Interviewer: How does a nanobody grip a site made largely of loops, where exposed backbone and nonpolar side chains lie beside acidic ones? The target is a 4Fe-4S ferredoxin-type domain-containing protein from the Parcubacteria group.

Its sequence is: MAKYKILHFRDRCIGCGSCVAVCEKYWEMKEDGLSHLKGSKLQKGADETTYELELDDPECNIYAQDVCPVQIIKVKNNN

The starting nanobody is: QVQLVESGGGLVQAGGSLRLSCAASGSVSSILRMGWYRQAPGKQRELVAAINALGYITYADSVKGRFTISRDNAKNTVYLQMNSLKPGDTAVYYCNLYQLSRGLVYEYWGQGTQVTVSS

In silico complex, binder last:
Amino acid sequence: MAKYKILHFRDRCIGCGSCVAVCEKYWEMKEDGLSHLKGSKLQKGADETTYELELDDPECNIYAQDVCPVQIIKVKNNN
Amino acid sequence: QVQLVESGGGLVQAGGSLRLSCAASGSVSSILRMGWYRQAPGKQRELVAAINALGYITYADSVKGRFTISRDNAKNTVYLQMNSLKPGDTAVYYCNLYQLSRGLVYEYWGQGTQVTVSS
């Protein structure tokens, strides 16, 4: 079981690109003008759809979380 | 408040070109992203092209190689050069802007400009 889960609430993304600038390893811009968490899987929630990626080390995703101006990138500990 | 003013739309024959402009005025602050969306009758509004504050540019697949977005930061203006126009490009084109002002994100839309491509 991976130690961390990276969450992307893509429906609220504004396409500013800050996450890509600090974390190109995991983030890219897509054709709809929004960012995408590479390798993430779509998860349908009760209120909101998320894209999720499990990692043992969040790496630059902690910076992506911090720079998102709408705060829709979350790094969660799975413990 | 920010106002977005589009210009440059019109009627053009297939294969022709148009250049759209969108100037942001008013209390413009830290622009996060500007772009162009379009909406044809009976269809959902779709992204055409966007450029963000970091210089990343995104195009819809349907316009790649034909349309070019550019920005004049001094004038808070974004442009869309539309070449090799096709009847399928017919739509109302809307300017969109996101800005960060005192820690909050604000979204603005223009009134739209009609582009009609005749066959």

Designer: Every structure and outcome here is a model's prediction, not a measurement. Numbering is sequential along each chain, with no antibody scheme. Each round compares one change to the binder with the incumbent, the best design so far.

Interviewer: Imagine p.Leu32Gly, in CDR1. How would affinity compare?

Designer: It is predicted to be far lower. Leucine rests against the target's Ile14 and Pro69, and the glycine variant has no reliable placement. Removing the side chain probably empties a hydrophobic contact.

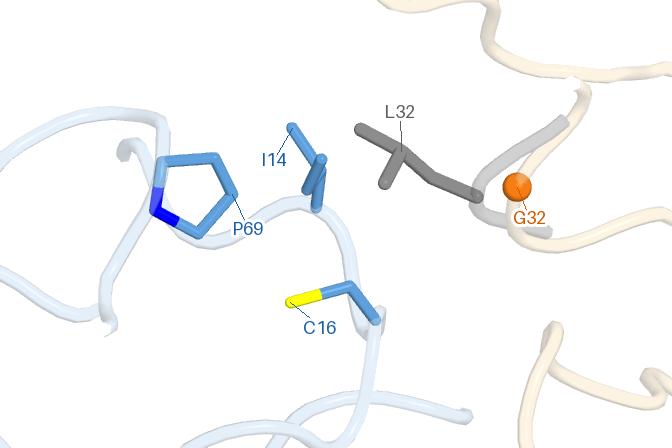
The change p.Leu32Gly, overlaid on the earlier pose near target Ile14, Cys16 and Pro69, with the old side chain gray, the new orange and target residues blue. Only one of the repeated predictions is pictured each time, with dashes for its possible hydrogen bonds; some don't hold up in repeat predictions, and the text doesn't count them.

Interviewer: Would p.Leu32Pro be worth keeping?

Designer: No, predicted binding declines sharply, and no convincing complex emerges. Proline is nonpolar, but its ring likely lacks leucine's reach and constrains the loop.

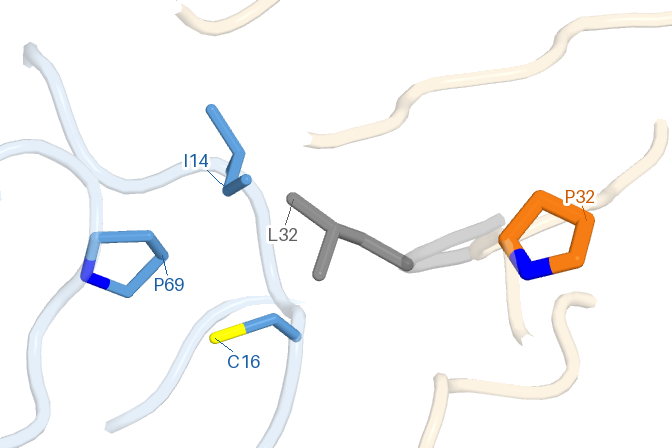
The change p.Leu32Pro, overlaid on the earlier pose near target Ile14, Cys16 and Pro69.

Interviewer: Is p.Tyr98Gly, in CDR3, likely to be harmful?

Designer: Yes, very harmful to modelled binding. Tyrosine lies against the target's Ile14, and with glycine the pose becomes uncertain. The ring presumably provides a nonpolar cover that glycine cannot.

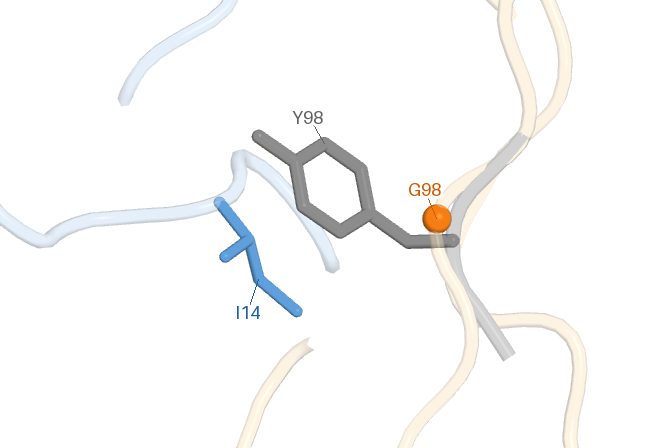
The change p.Tyr98Gly, overlaid on the earlier pose near target Ile14.

Interviewer: Does p.Val105Phe, also in CDR3, enhance affinity?

Designer: No, predicted affinity is greatly diminished. Valine meets the target's Pro69 and Val70, while the phenylalanine variant finds no dependable fit. An aromatic ring may be too bulky here.

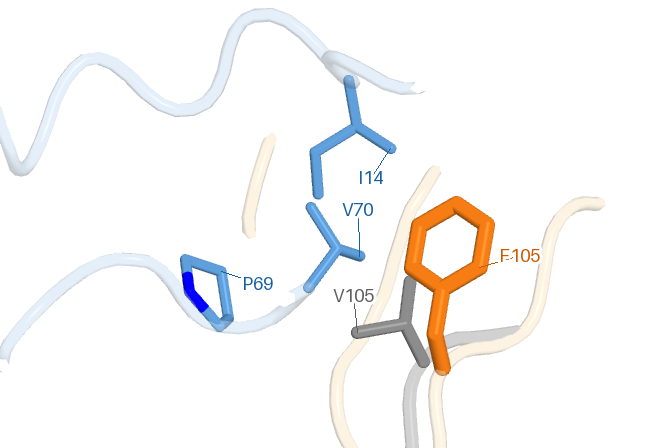
The change p.Val105Phe, overlaid on the earlier pose near target Ile14, Pro69 and Val70.

Interviewer: Which way does affinity move with p.Tyr56Arg, in CDR2?

Designer: Steeply downward, in the prediction. Tyrosine contacts the target's Val20 and Met29 and hydrogen-bonds to its Glu24. Arginine could in principle pair with that acid, yet yields no trustworthy pose. A flexible, charged chain probably replaces the ring poorly.

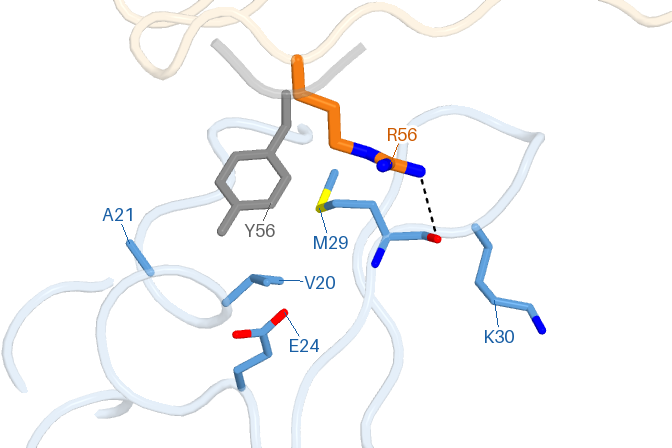
The change p.Tyr56Arg, with target Val20, Ala21, Glu24, Met29 and Lys30.

Interviewer: How would p.Tyr98Thr compare?

Designer: Its computed affinity is far lower, and its placement unresolved. Threonine keeps a hydroxyl but, like glycine, seems too short to cover the target's Ile14. The starting design remains the incumbent.

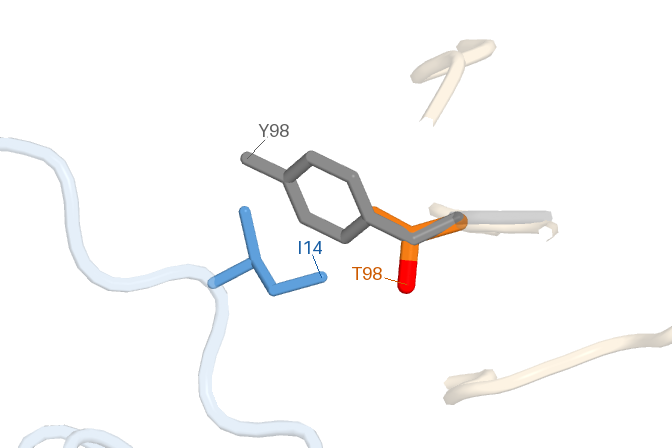
The change p.Tyr98Thr, overlaid on the earlier pose near target Ile14.

Interviewer: Would p.Thr58Ala, in CDR2, be worth adopting?

Designer: Yes, predicted binding improves, making this the incumbent. Threonine presses against the target's Glu31 and Gly33, whereas alanine only grazes those and Asp32. The binder's Tyr56 also gains a hydrogen bond to the backbone of target Lys30. The smaller side chain may let CDR2 settle more comfortably.

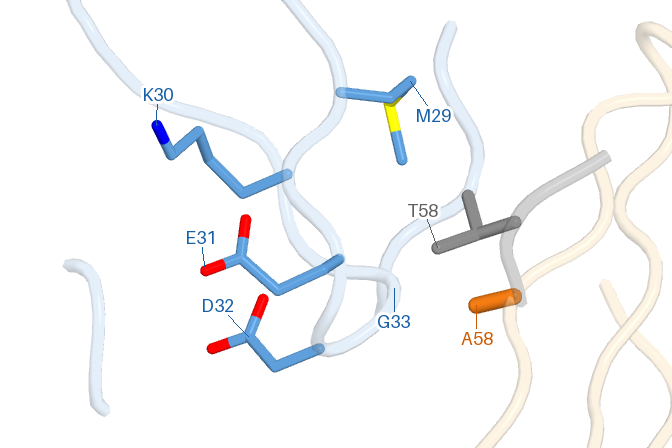
The change p.Thr58Ala, with target Met29, Lys30, Glu31, Asp32 and Gly33.

Interviewer: Is p.Tyr56Lys likely to do harm?

Designer: Yes, modelled binding weakens. Lysine keeps tyrosine's contact with the target's Met29 but loses the bond to its Lys30 backbone. As with arginine, a cation appears unable to replace a rigid ring bearing a hydroxyl.

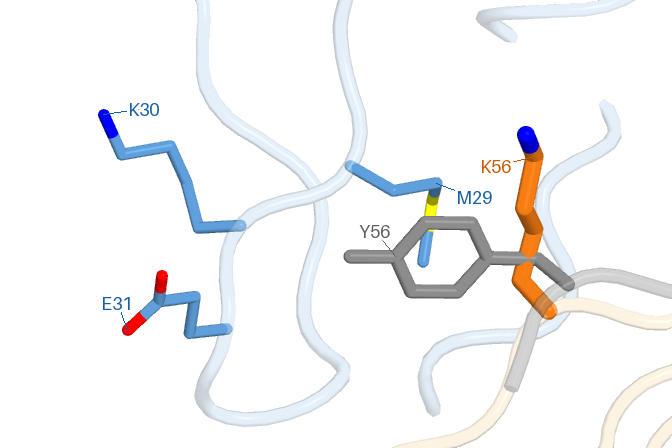
The change p.Tyr56Lys, with target Met29, Lys30 and Glu31.

Interviewer: With Ala58 in the binder, does p.Leu32Pro enhance affinity?

Designer: No, it is again predicted to be much diminished. Leucine now touches the target's Cys16 as well as Ile14 and Pro69, and proline leaves the docking uncertain. The mismatch seems to hold in both backgrounds.

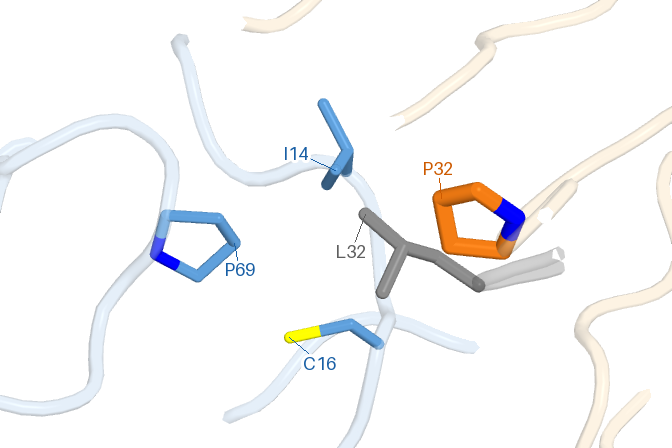
The change p.Leu32Pro, with target Ile14, Cys16 and Pro69.

Interviewer: Where does p.Asn52Asp, in CDR2, take affinity?

Designer: Far downward, by the model. Asparagine sits against the target's Cys16 and hydrogen-bonds to the backbone of Gly15 and Cys16. Aspartate gives no credible pose. Although similar in size, it lacks the amide's hydrogen-bond donor and adds a charge that is probably costly to bury.

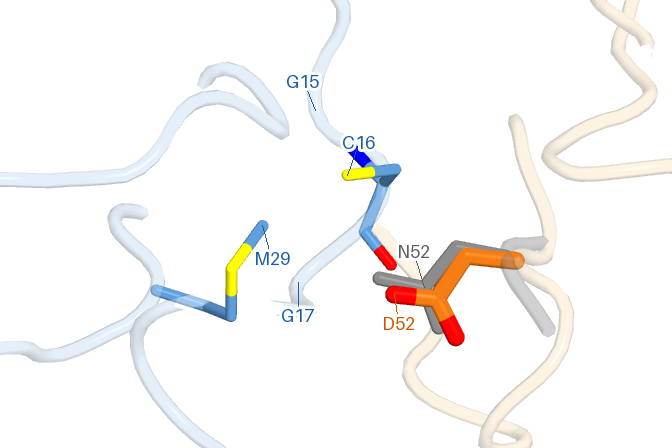
The change p.Asn52Asp, overlaid on the earlier pose near target Gly15, Cys16, Gly17 and Met29.

Interviewer: Suppose the only difference is p.Leu54Ile, in CDR2. How does that compare?

Designer: Predicted affinity is higher, so the incumbent now carries Ile54 and Ala58. Leucine contacts the target's Gly17 and Ala21, while isoleucine keeps Gly17 and trades Ala21 for Val20. Branching nearer the backbone may fit this helical patch better.

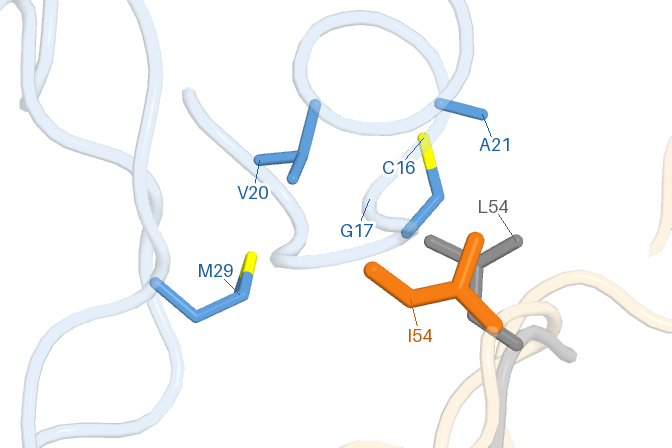
The change p.Leu54Ile, with target Cys16, Gly17, Val20, Ala21 and Met29.

Interviewer: Is p.Ser101Leu, in CDR3, worth keeping?

Designer: Not especially, as computed binding hardly changes. Neither residue makes lasting contact with the target, so the added hydrophobic surface apparently has no partner. Serine stays.

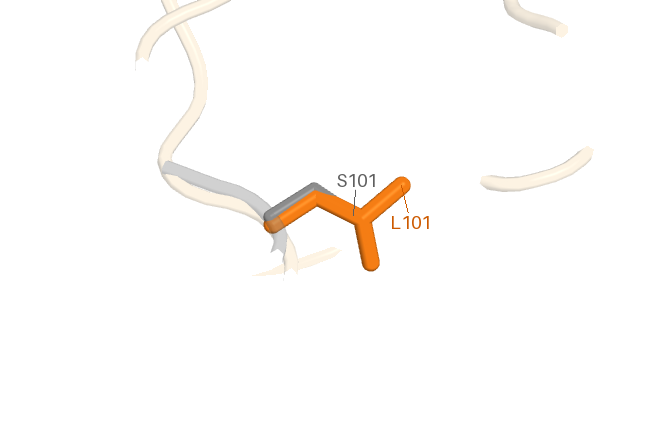
The change p.Ser101Leu, with no target residue close enough to draw.

Interviewer: Might p.Leu32Val be harmful?

Designer: Yes, predicted binding is weaker. Valine retains the target's Cys16 but loses Ile14 and Pro69, and the binder's Val105 picks up Ile14 without making up the difference. Together with glycine and proline, this suggests that leucine's length matters.

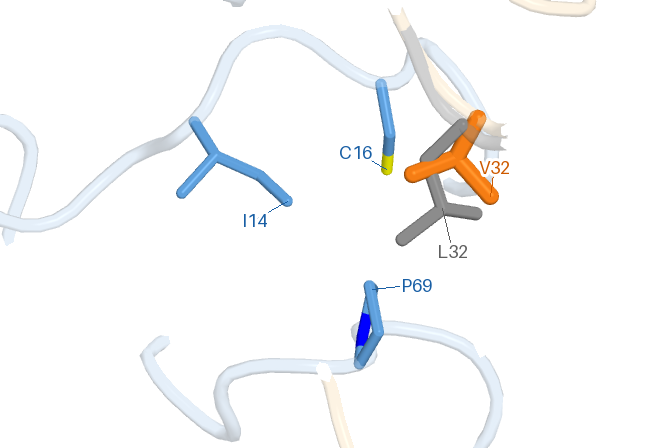
The change p.Leu32Val, with target Ile14, Cys16 and Pro69.

Interviewer: Does p.Leu104Glu, in CDR3, show enhanced affinity?

Designer: No, the prediction is comparable, and leucine stays. Neither side chain steadily engages the target, which likely explains why even a new charge is tolerated.

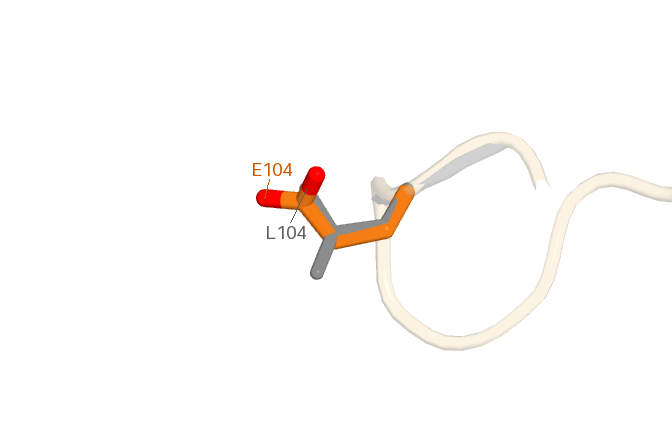
The change p.Leu104Glu, with no target residue close enough to draw.

Interviewer: In which direction does p.Arg33Tyr, in CDR1, move affinity?

Designer: Strongly downward, as modelled. Arginine only brushes the target's Ile14, Gly15 and Gly33, yet the tyrosine variant cannot be placed reliably. Such light contacts do not explain the drop, though lost charge or crowding by the ring might.

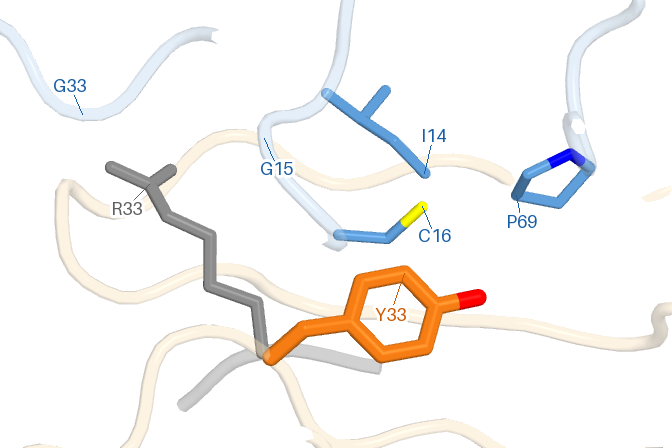
The change p.Arg33Tyr, with target Ile14, Gly15, Cys16, Gly33 and Pro69.

Interviewer: And how would p.Val105Tyr compare?

Designer: Its expected affinity is lower. Tyrosine still meets the target's Pro69 and Val70, but the binder's Asn52 loses its bond to the target's Cys16 backbone. The binder's Asp61 also moves away from target Glu31, and easing that repulsion does not compensate. As with phenylalanine, bulk may be the trouble, here shifting the whole binder.

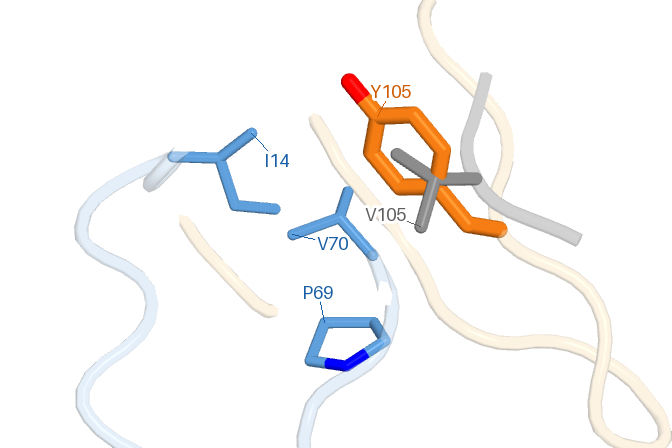
The change p.Val105Tyr, with target Ile14, Pro69 and Val70.

Interviewer: Which design comes out best overall?

Designer: The one combining p.Thr58Ala and p.Leu54Ile. It is predicted to bind far better than the start, with moderate confidence in its interface.

Its sequence is: QVQLVESGGGLVQAGGSLRLSCAASGSVSSILRMGWYRQAPGKQRELVAAINAIGYIAYADSVKGRFTISRDNAKNTVYLQMNSLKPGDTAVYYCNLYQLSRGLVYEYWGQGTQVTVSS

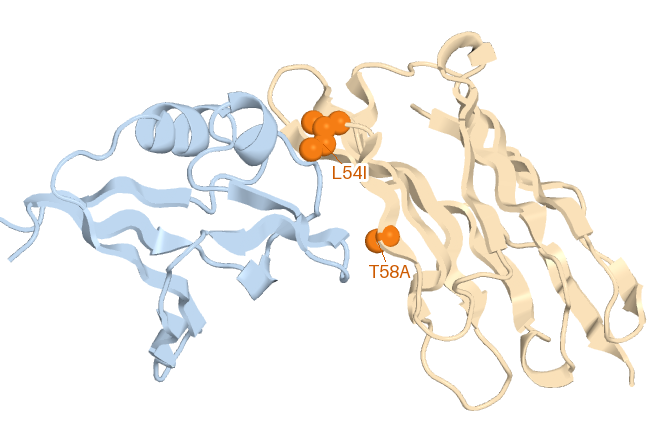
The final complex, with the target pale blue, the binder pale orange and the side chains that differ from the start as orange spheres.

Interviewer: What does this target want from a binder?

Designer: The predictions favor closely fitted nonpolar contacts supported by hydrogen bonds to the target's backbone. The target's patch of Ile14, Cys16, Pro69 and Val70 suits the reach of binder Leu32, the ring of Tyr98 and the compactness of Val105.

In the binder's CDR2, they favor the neutral amide of Asn52 against target Gly15 and Cys16, Ile54 against target Gly17 and Val20, and Tyr56 against target Met29 and Lys30, with a small residue at 58. In the framework, Lys64 forms a salt bridge with target Glu31, although the binder's like-charged Asp61 remains nearby, and neither position is tested.

Binder positions 101 and 104 appear tolerant. The predictions argue against shortening 32 or 98, an aromatic at 105, tyrosine in place of Arg33, an acid at 52, or a cation at 56.